Reading the interface between a minibinder and a sulfur carrier protein

A phenylalanine on the C-terminal tail marks this site on the target, the molybdopterin synthase sulfur carrier subunit from Corynebacterium. Nearby, strands present a hydrophobic patch bordered by charged side chains. The binder, a 76-residue minibinder, faces the site with helices 1 and 4.

Target sequence: MFKYCAFPTISSVLNPEGSFNNMDIHYFAAARAARGVAQETVAPSELTLSDLLKQLGEQHTETTAAGMTLAQVFDRCTFLIDGRSADSSASLSGASRVDVLPPFAGG

Starting binder sequence: PDPPRTALRILQKMAEGSPRFAEVAEKVLKKYGITIKLDPNDPNKAERVLQAMIDNGVSDETMFEILDRILIELAQ

Here is the predicted structure of the unmutated complex.
Amino acid sequence: MFKYCAFPTISSVLNPEGSFNNMDIHYFAAARAARGVAQETVAPSELTLSDLLKQLGEQHTETTAAGMTLAQVFDRCTFLIDGRSADSSASLSGASRVDVLPPFAGG
Amino acid sequence: PDPPRTALRILQKMAEGSPRFAEVAEKVLKKYGITIKLDPNDPNKAERVLQAMIDNGVSDETMFEILDRILIELAQ
Repeated sequence: MFKYCAFPTISSVLNPEGSFNNMDIHYFAAARAARGVAQETVAPSELTLSDLLKQLGEQHTETTAAGMTLAQVFDRCTFLIDGRSADSSASLSGASRVDVLPPFAGG
Repeated sequence: PDPPRTALRILQKMAEGSPRFAEVAEKVLKKYGITIKLDPNDPNKAERVLQAMIDNGVSDETMFEILDRILIELAQ
């Protein structure tokens, strides 16, 4: 009997967290400071960006030393989905990458 | 997604959003051993920053570290 690695094939269909089409979230500047990491990998999803941000804000509820929650930091950010500007209603279906860009000084 | 294309779009947003982009990008790139001269009025300054990173063999990971440093500096 060969060692059948059913997990990758079957898991992607039956596992609530499919690992083959993961999405990376990249945090910059103040968002990186607030989240505490430069990037993380999340399971693929058909959620909206708003739903994802809500989940992250619920997972990280502590007020940072700067006096803001992660959810409050997200309210000031712009976002790219696969390199394209997106609003909160945008679908994450098929997305591979989200970039979280806090405001910067604009001239 | 294509990492250099994503990096370019982020650089373009920074260049459009801040008159200090050229000066700050030069300063940050120099810390990574990359010396370039940027004209603040060049409409392609974001592309020149990306090309300089590529020409110097910067990995995708380091590329986004550089972008992060530029964003931090612009936010001050």

All structures and binding outcomes here are a model's predictions, computed rather than measured.

Design 1. Binder Leu71, on helix 4, rests against target Phe28 and Phe104, and is changed to Met. What follows for predicted binding is enhancement, and this design becomes the running best. Met71 keeps both rings as partners and also reaches target Ala29, so a longer, more flexible hydrophobic chain probably fits this space better.

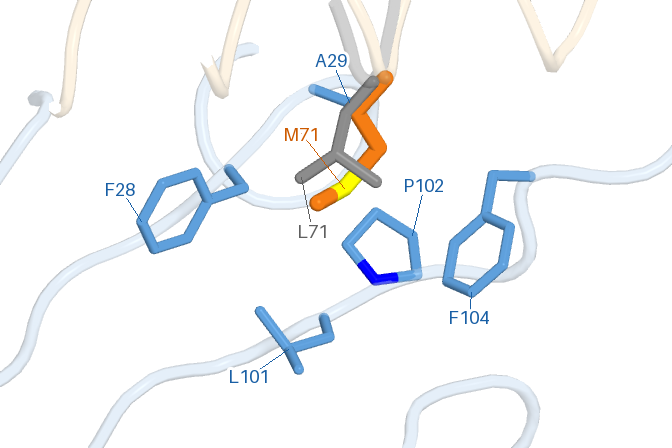
Binder Leu71 to Met, with the old side chain gray, the new one orange, and target residues including Phe28, Ala29 and Phe104 blue. In every panel, a dashed line is a polar contact in that particular model; the text goes by what most predictions agree on, which may be fewer bonds.

Design 2. The edit is Asp68 to Ile on helix 4, where the aspartate forms a salt bridge with target Arg32 and a hydrogen bond to the backbone of target Ala29. As a result, much predicted affinity is lost, and Asp68 stays. The variant cannot be placed reliably on the target. Isoleucine can make neither polar interaction, which is the likely cause.

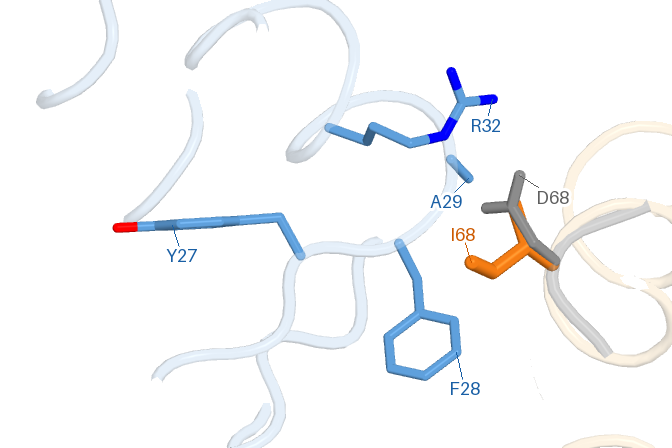
Binder Asp68 to Ile, laid onto the earlier design's pose, near target Phe28, Ala29 and Arg32.

Design 3. Helix 1 takes two edits, Arg9 to Lys and Ile10 to Ala. Arg9 lies against target Leu80, while Ile10 nestles among target Phe28, Leu80 and Leu101. Predicted binding goes down sharply, and neither edit is kept. No trustworthy bound arrangement emerges. Alanine would probably leave the hydrophobic patch poorly covered, but the effects of the two edits cannot be separated.

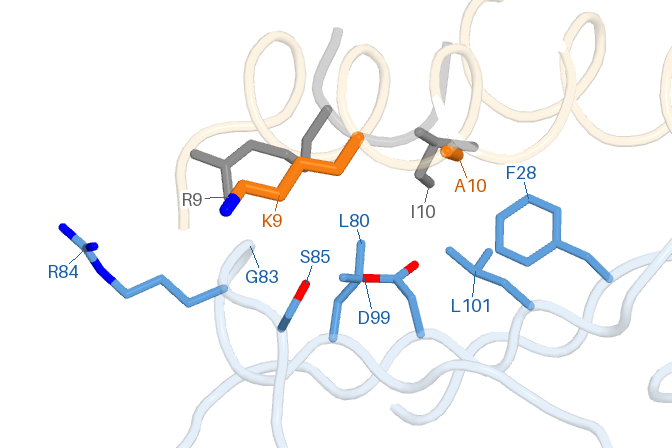
Binder Arg9 to Lys and Ile10 to Ala, near target Phe28, Leu80, Gly83 and Leu101.

Design 4. Met14 to Leu alters a helix 1 residue that touches target Phe104. The modelled complex binds less tightly than the running best, so Met14 remains. Leucine still meets Phe104, while binder Arg9 shifts from target Leu80 to Gly83. A branched chain may adapt to the ring less easily than methionine does.

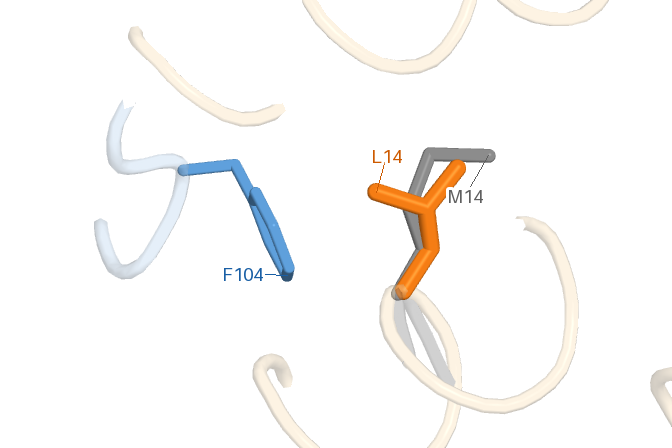
Binder Met14 to Leu beside target Phe104, with the old binder laid onto the new pose.

Design 5. The binder is changed by Pro1 to Arg and Ala75 to Tyr. In the running best, Pro1 in the N-terminal loop touches target Asp82, and Ala75 on helix 4 only grazes target Pro103. What follows for predicted binding is severe impairment, and both edits are dropped. Tyr75 lies against target Ala30 and Pro103, while Arg1 comes near the positive charge of target Arg84. Charge repulsion, the bulk of tyrosine or both could be responsible.

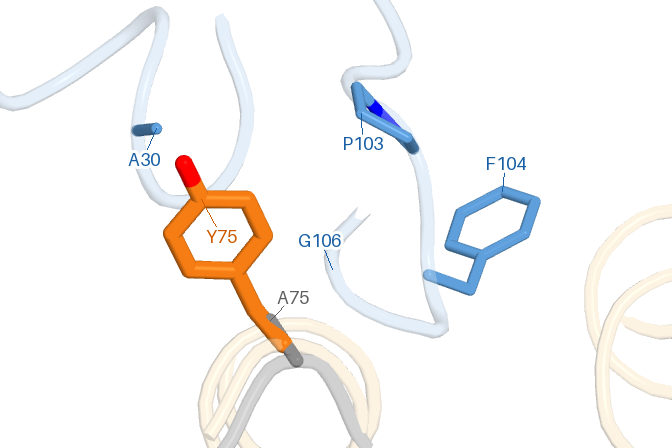
Binder Ala75 to Tyr, near target Ala30, Pro103 and Phe104.

Design 6. Leu74 to Phe enlarges a helix 4 side chain that leans on target Phe104. As a result, a great deal of computed affinity is lost, and Leu74 is retained. Phe74 touches the same partner, so the contacts do not explain the drop. The rigid ring may simply fit less well.

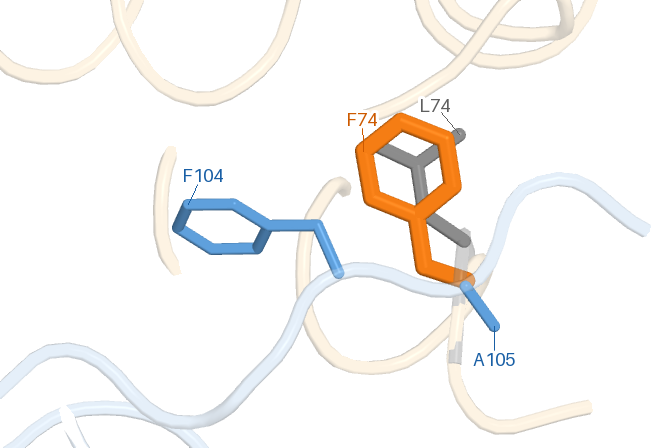
Binder Leu74 to Phe, beside target Phe104 and Ala105.

Design 7. Met71 to His and Ile72 to Val come together on helix 4. Met71 contacts target Phe28, Ala29 and Phe104, and Ile72 also contacts Ala29. Modelled binding goes down, and the pair is set aside. Val72 still meets Ala29. His71 keeps methionine's partners and adds target Leu101 and Pro102, with a hydrogen bond to the Pro102 backbone, but binder Phe64 leaves target Phe28. Burying a polar ring may cost more than the bond repays, although the smaller valine could also contribute.

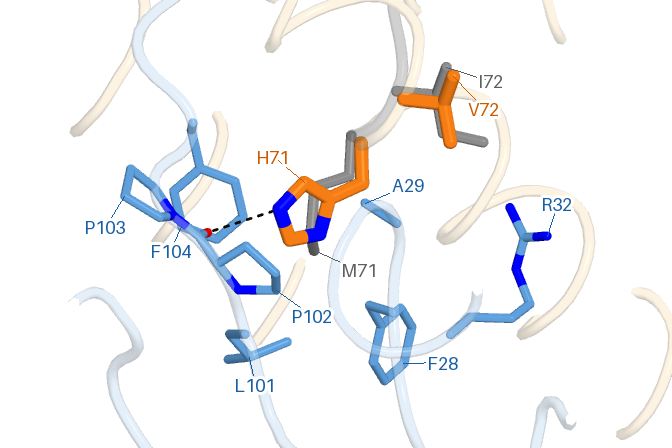
Binder Met71 to His and Ile72 to Val, near target Phe28, Ala29, Pro102 and Phe104.

Design 8. Gly17 to Tyr puts a ring on helix 1 where glycine just brushes target Phe104 and Ala105. This complex is predicted to bind less tightly than the running best, so Gly17 stays. Tyr17 reaches Phe104, while binder Arg9 loses target Leu80. Making room for the ring may disturb how the helix sits.

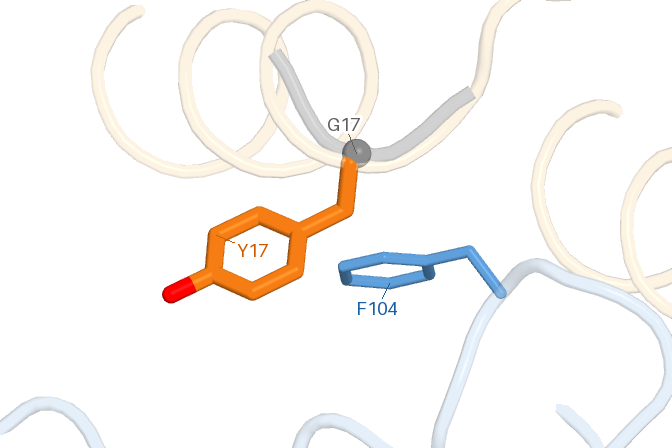
Binder Gly17 to Tyr, beside target Phe104.

Design 9. Binder Ile10, which covers target Phe28, Leu80 and Leu101 from helix 1, is changed to Val. The predicted consequence is impaired binding, and Ile10 is kept. Val10 holds Phe28 and Leu101 but no longer reaches Leu80. Binder Lys13 gains target Leu101, while binder Pro1 and Arg9 lose contacts. Valine is one carbon smaller and probably underfills the patch.

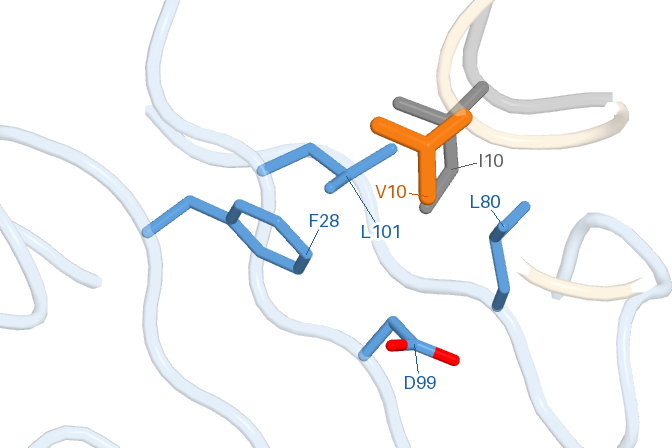
Binder Ile10 to Val, among target Phe28, Leu80, Asp99 and Leu101.

Design 10. Gly17 to Tyr on helix 1 is paired with Ile72 to Met on helix 4. The glycine skims target Phe104 and Ala105, and the isoleucine rests on target Ala29. With these edits, predicted affinity is lost, and neither is carried forward. Tyr17 meets Phe104, Met72 keeps Ala29, and binder Arg9 again leaves target Leu80. The tyrosine alone could account for the loss, as in design 8.

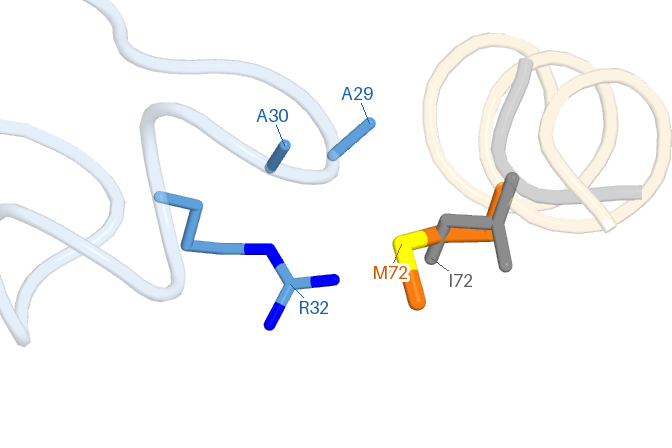
Binder Ile72 to Met, near target Ala29, Ala30 and Arg32.

Design 11. Pro1 to Gln replaces the binder's first residue, which touches target Asp82. Computed binding stays about where it is, and the running best keeps Pro1. Gln1 lies against target Arg97 instead, and binder Asp68 picks up target Phe28. The chain end seems able to trade one peripheral contact for another.

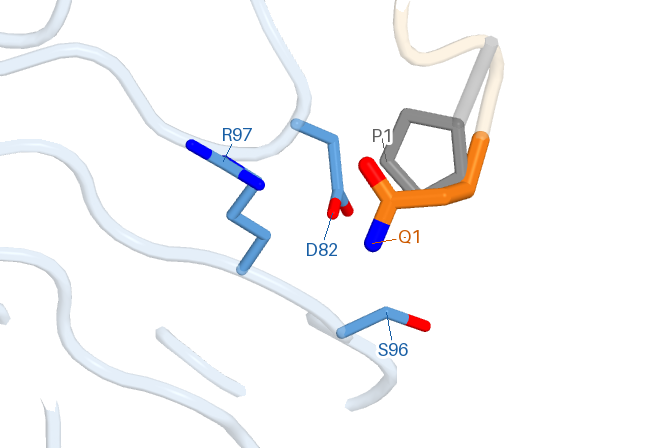
Binder Pro1 to Gln, near target Asp82, Ser96 and Arg97.

Design 12. Asp68 to Met removes the helix 4 carboxylate that engages target Arg32 and the Ala29 backbone. The complex is expected to bind far less tightly than the running best, and the edit is discarded. The model finds no dependable placement for this variant. Flexible methionine fares like branched isoleucine, which suggests that the missing polar interactions matter more than shape.

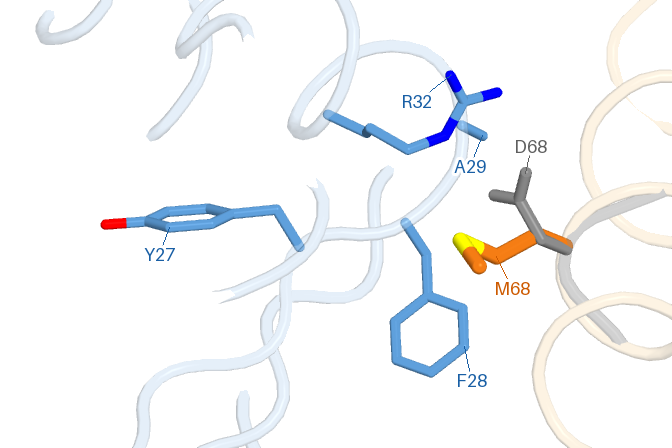
Binder Asp68 to Met, laid onto the earlier design's pose, near target Phe28, Ala29 and Arg32.

Design 13. Binder Leu67 on helix 4, in only faint contact with target Phe28, is changed to Ile. Enhanced binding is predicted to follow, and Ile67 joins Met71 in the running best. Ile67 settles against Phe28, and binder Ile10 regains a contact with target Asp99. The two side chains are the same size, so moving the branch point probably brings more surface against the ring.

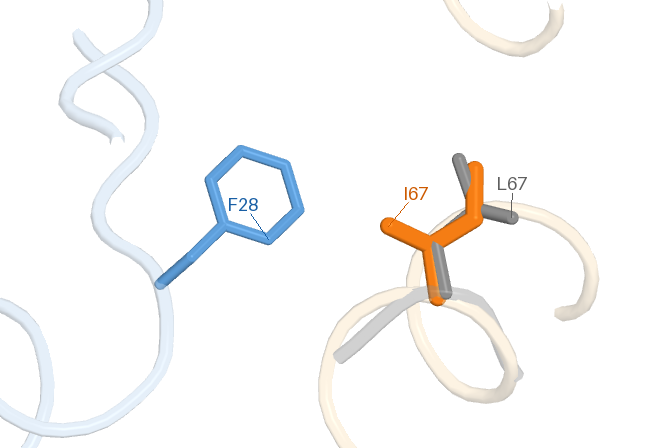
Binder Leu67 to Ile, beside target Phe28.

Design 14. Phe64 to Tyr adds a hydroxyl to a helix 4 ring that lies against target Phe28 and Arg97. As a result, modelled affinity is lost, and Phe64 remains. Tyr64 has the same partners, leaving the loss unexplained by contacts. The hydroxyl may give up water without finding a hydrogen bond in return.

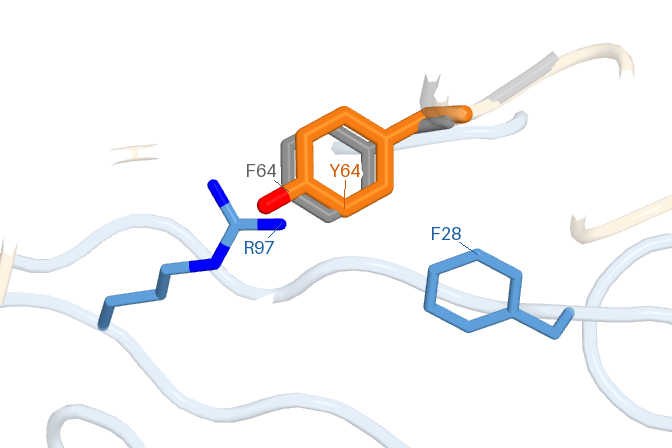
Binder Phe64 to Tyr, beside target Phe28 and Arg97.

Design 15. The edits are Met14 to Leu on helix 1 and Met71 to Tyr on helix 4. Both methionines touch target Phe104, and Met71 also meets target Phe28 and Ala29. Predicted binding goes down steeply, so both methionines stay. Leu14 keeps Phe104. Tyr71, like histidine before it, adds target Leu101, Pro102 and a hydrogen bond to the Pro102 backbone, while binder Phe64 loses target Phe28. Leu14 alone costs less in design 4, so a ring at 71 probably adds a penalty, perhaps through crowding.

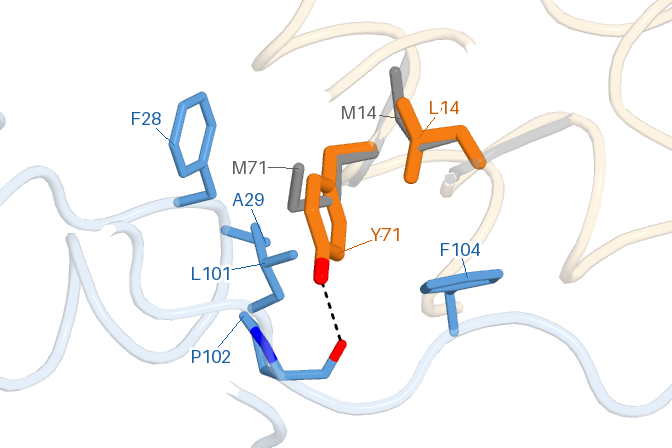
Binder Met14 to Leu and Met71 to Tyr near target Phe28, Pro102 and Phe104, with the old binder laid onto the new pose.

Design 16. Thr6 to Ile and Lys13 to Leu make helix 1 more hydrophobic. Thr6 hardly reaches target Leu80, Gly83, Arg97 and Asp99, while Lys13 lies along Leu80 and forms a hydrogen bond with target Ser85. The modelled complex binds more tightly than the running best, and both edits are kept. Ile6 presses against target Asp82 and Arg97, whereas Leu13 gives up the hydrogen bond and only grazes target Leu80, Leu101 and Phe104. Fuller packing at position 6 is a plausible reason, but neither edit is tested alone.

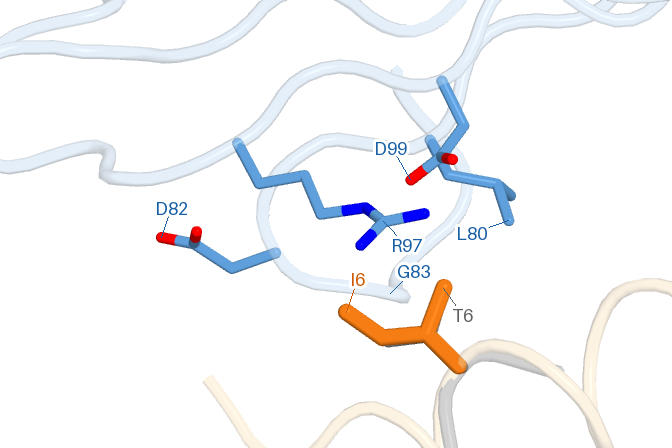
Binder Thr6 to Ile, near target Leu80, Asp82 and Arg97.

The overall best is design 16, which carries Ile6, Leu13, Ile67 and Met71. Its predicted binding ranks far above that of the start, and its interface is modelled with confidence.

Final binder sequence: PDPPRIALRILQLMAEGSPRFAEVAEKVLKKYGITIKLDPNDPNKAERVLQAMIDNGVSDETMFEIIDRIMIELAQ

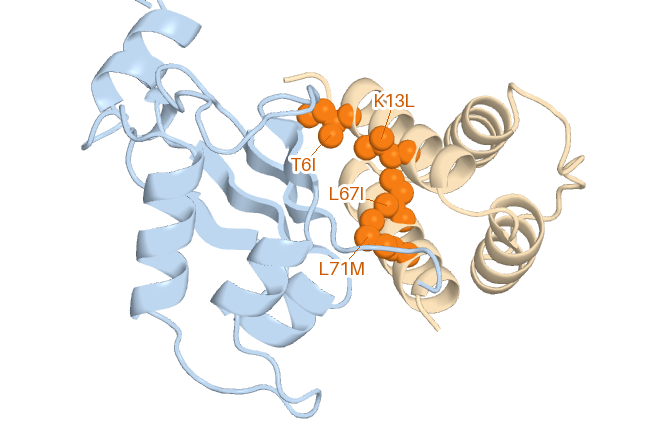
The whole final complex, with the target pale blue, the binder pale orange, and the side chains that differ from the start as orange spheres.

Against this target, the predictions favor a closely fitted hydrophobic face with an acidic anchor. Binder Asp68 provides the anchor at target Arg32 and the Ala29 backbone. Around target Phe28, they favor isoleucine at binder positions 10 and 67, phenylalanine at 64 and flexible methionine at 71. Around target Phe104, binder Met71 is joined by Met14 and Leu74. Binder Ile6 and Leu13 are favored as a pair, and position 1 accepts proline or glutamine.

The predictions disfavor hydrophobic replacements for binder Asp68, a smaller side chain at 10, leucine at 14 and a hydroxyl on the ring at 64. They also disfavor new rings at 17 and 74, and probably at 71, even where those rings add contacts.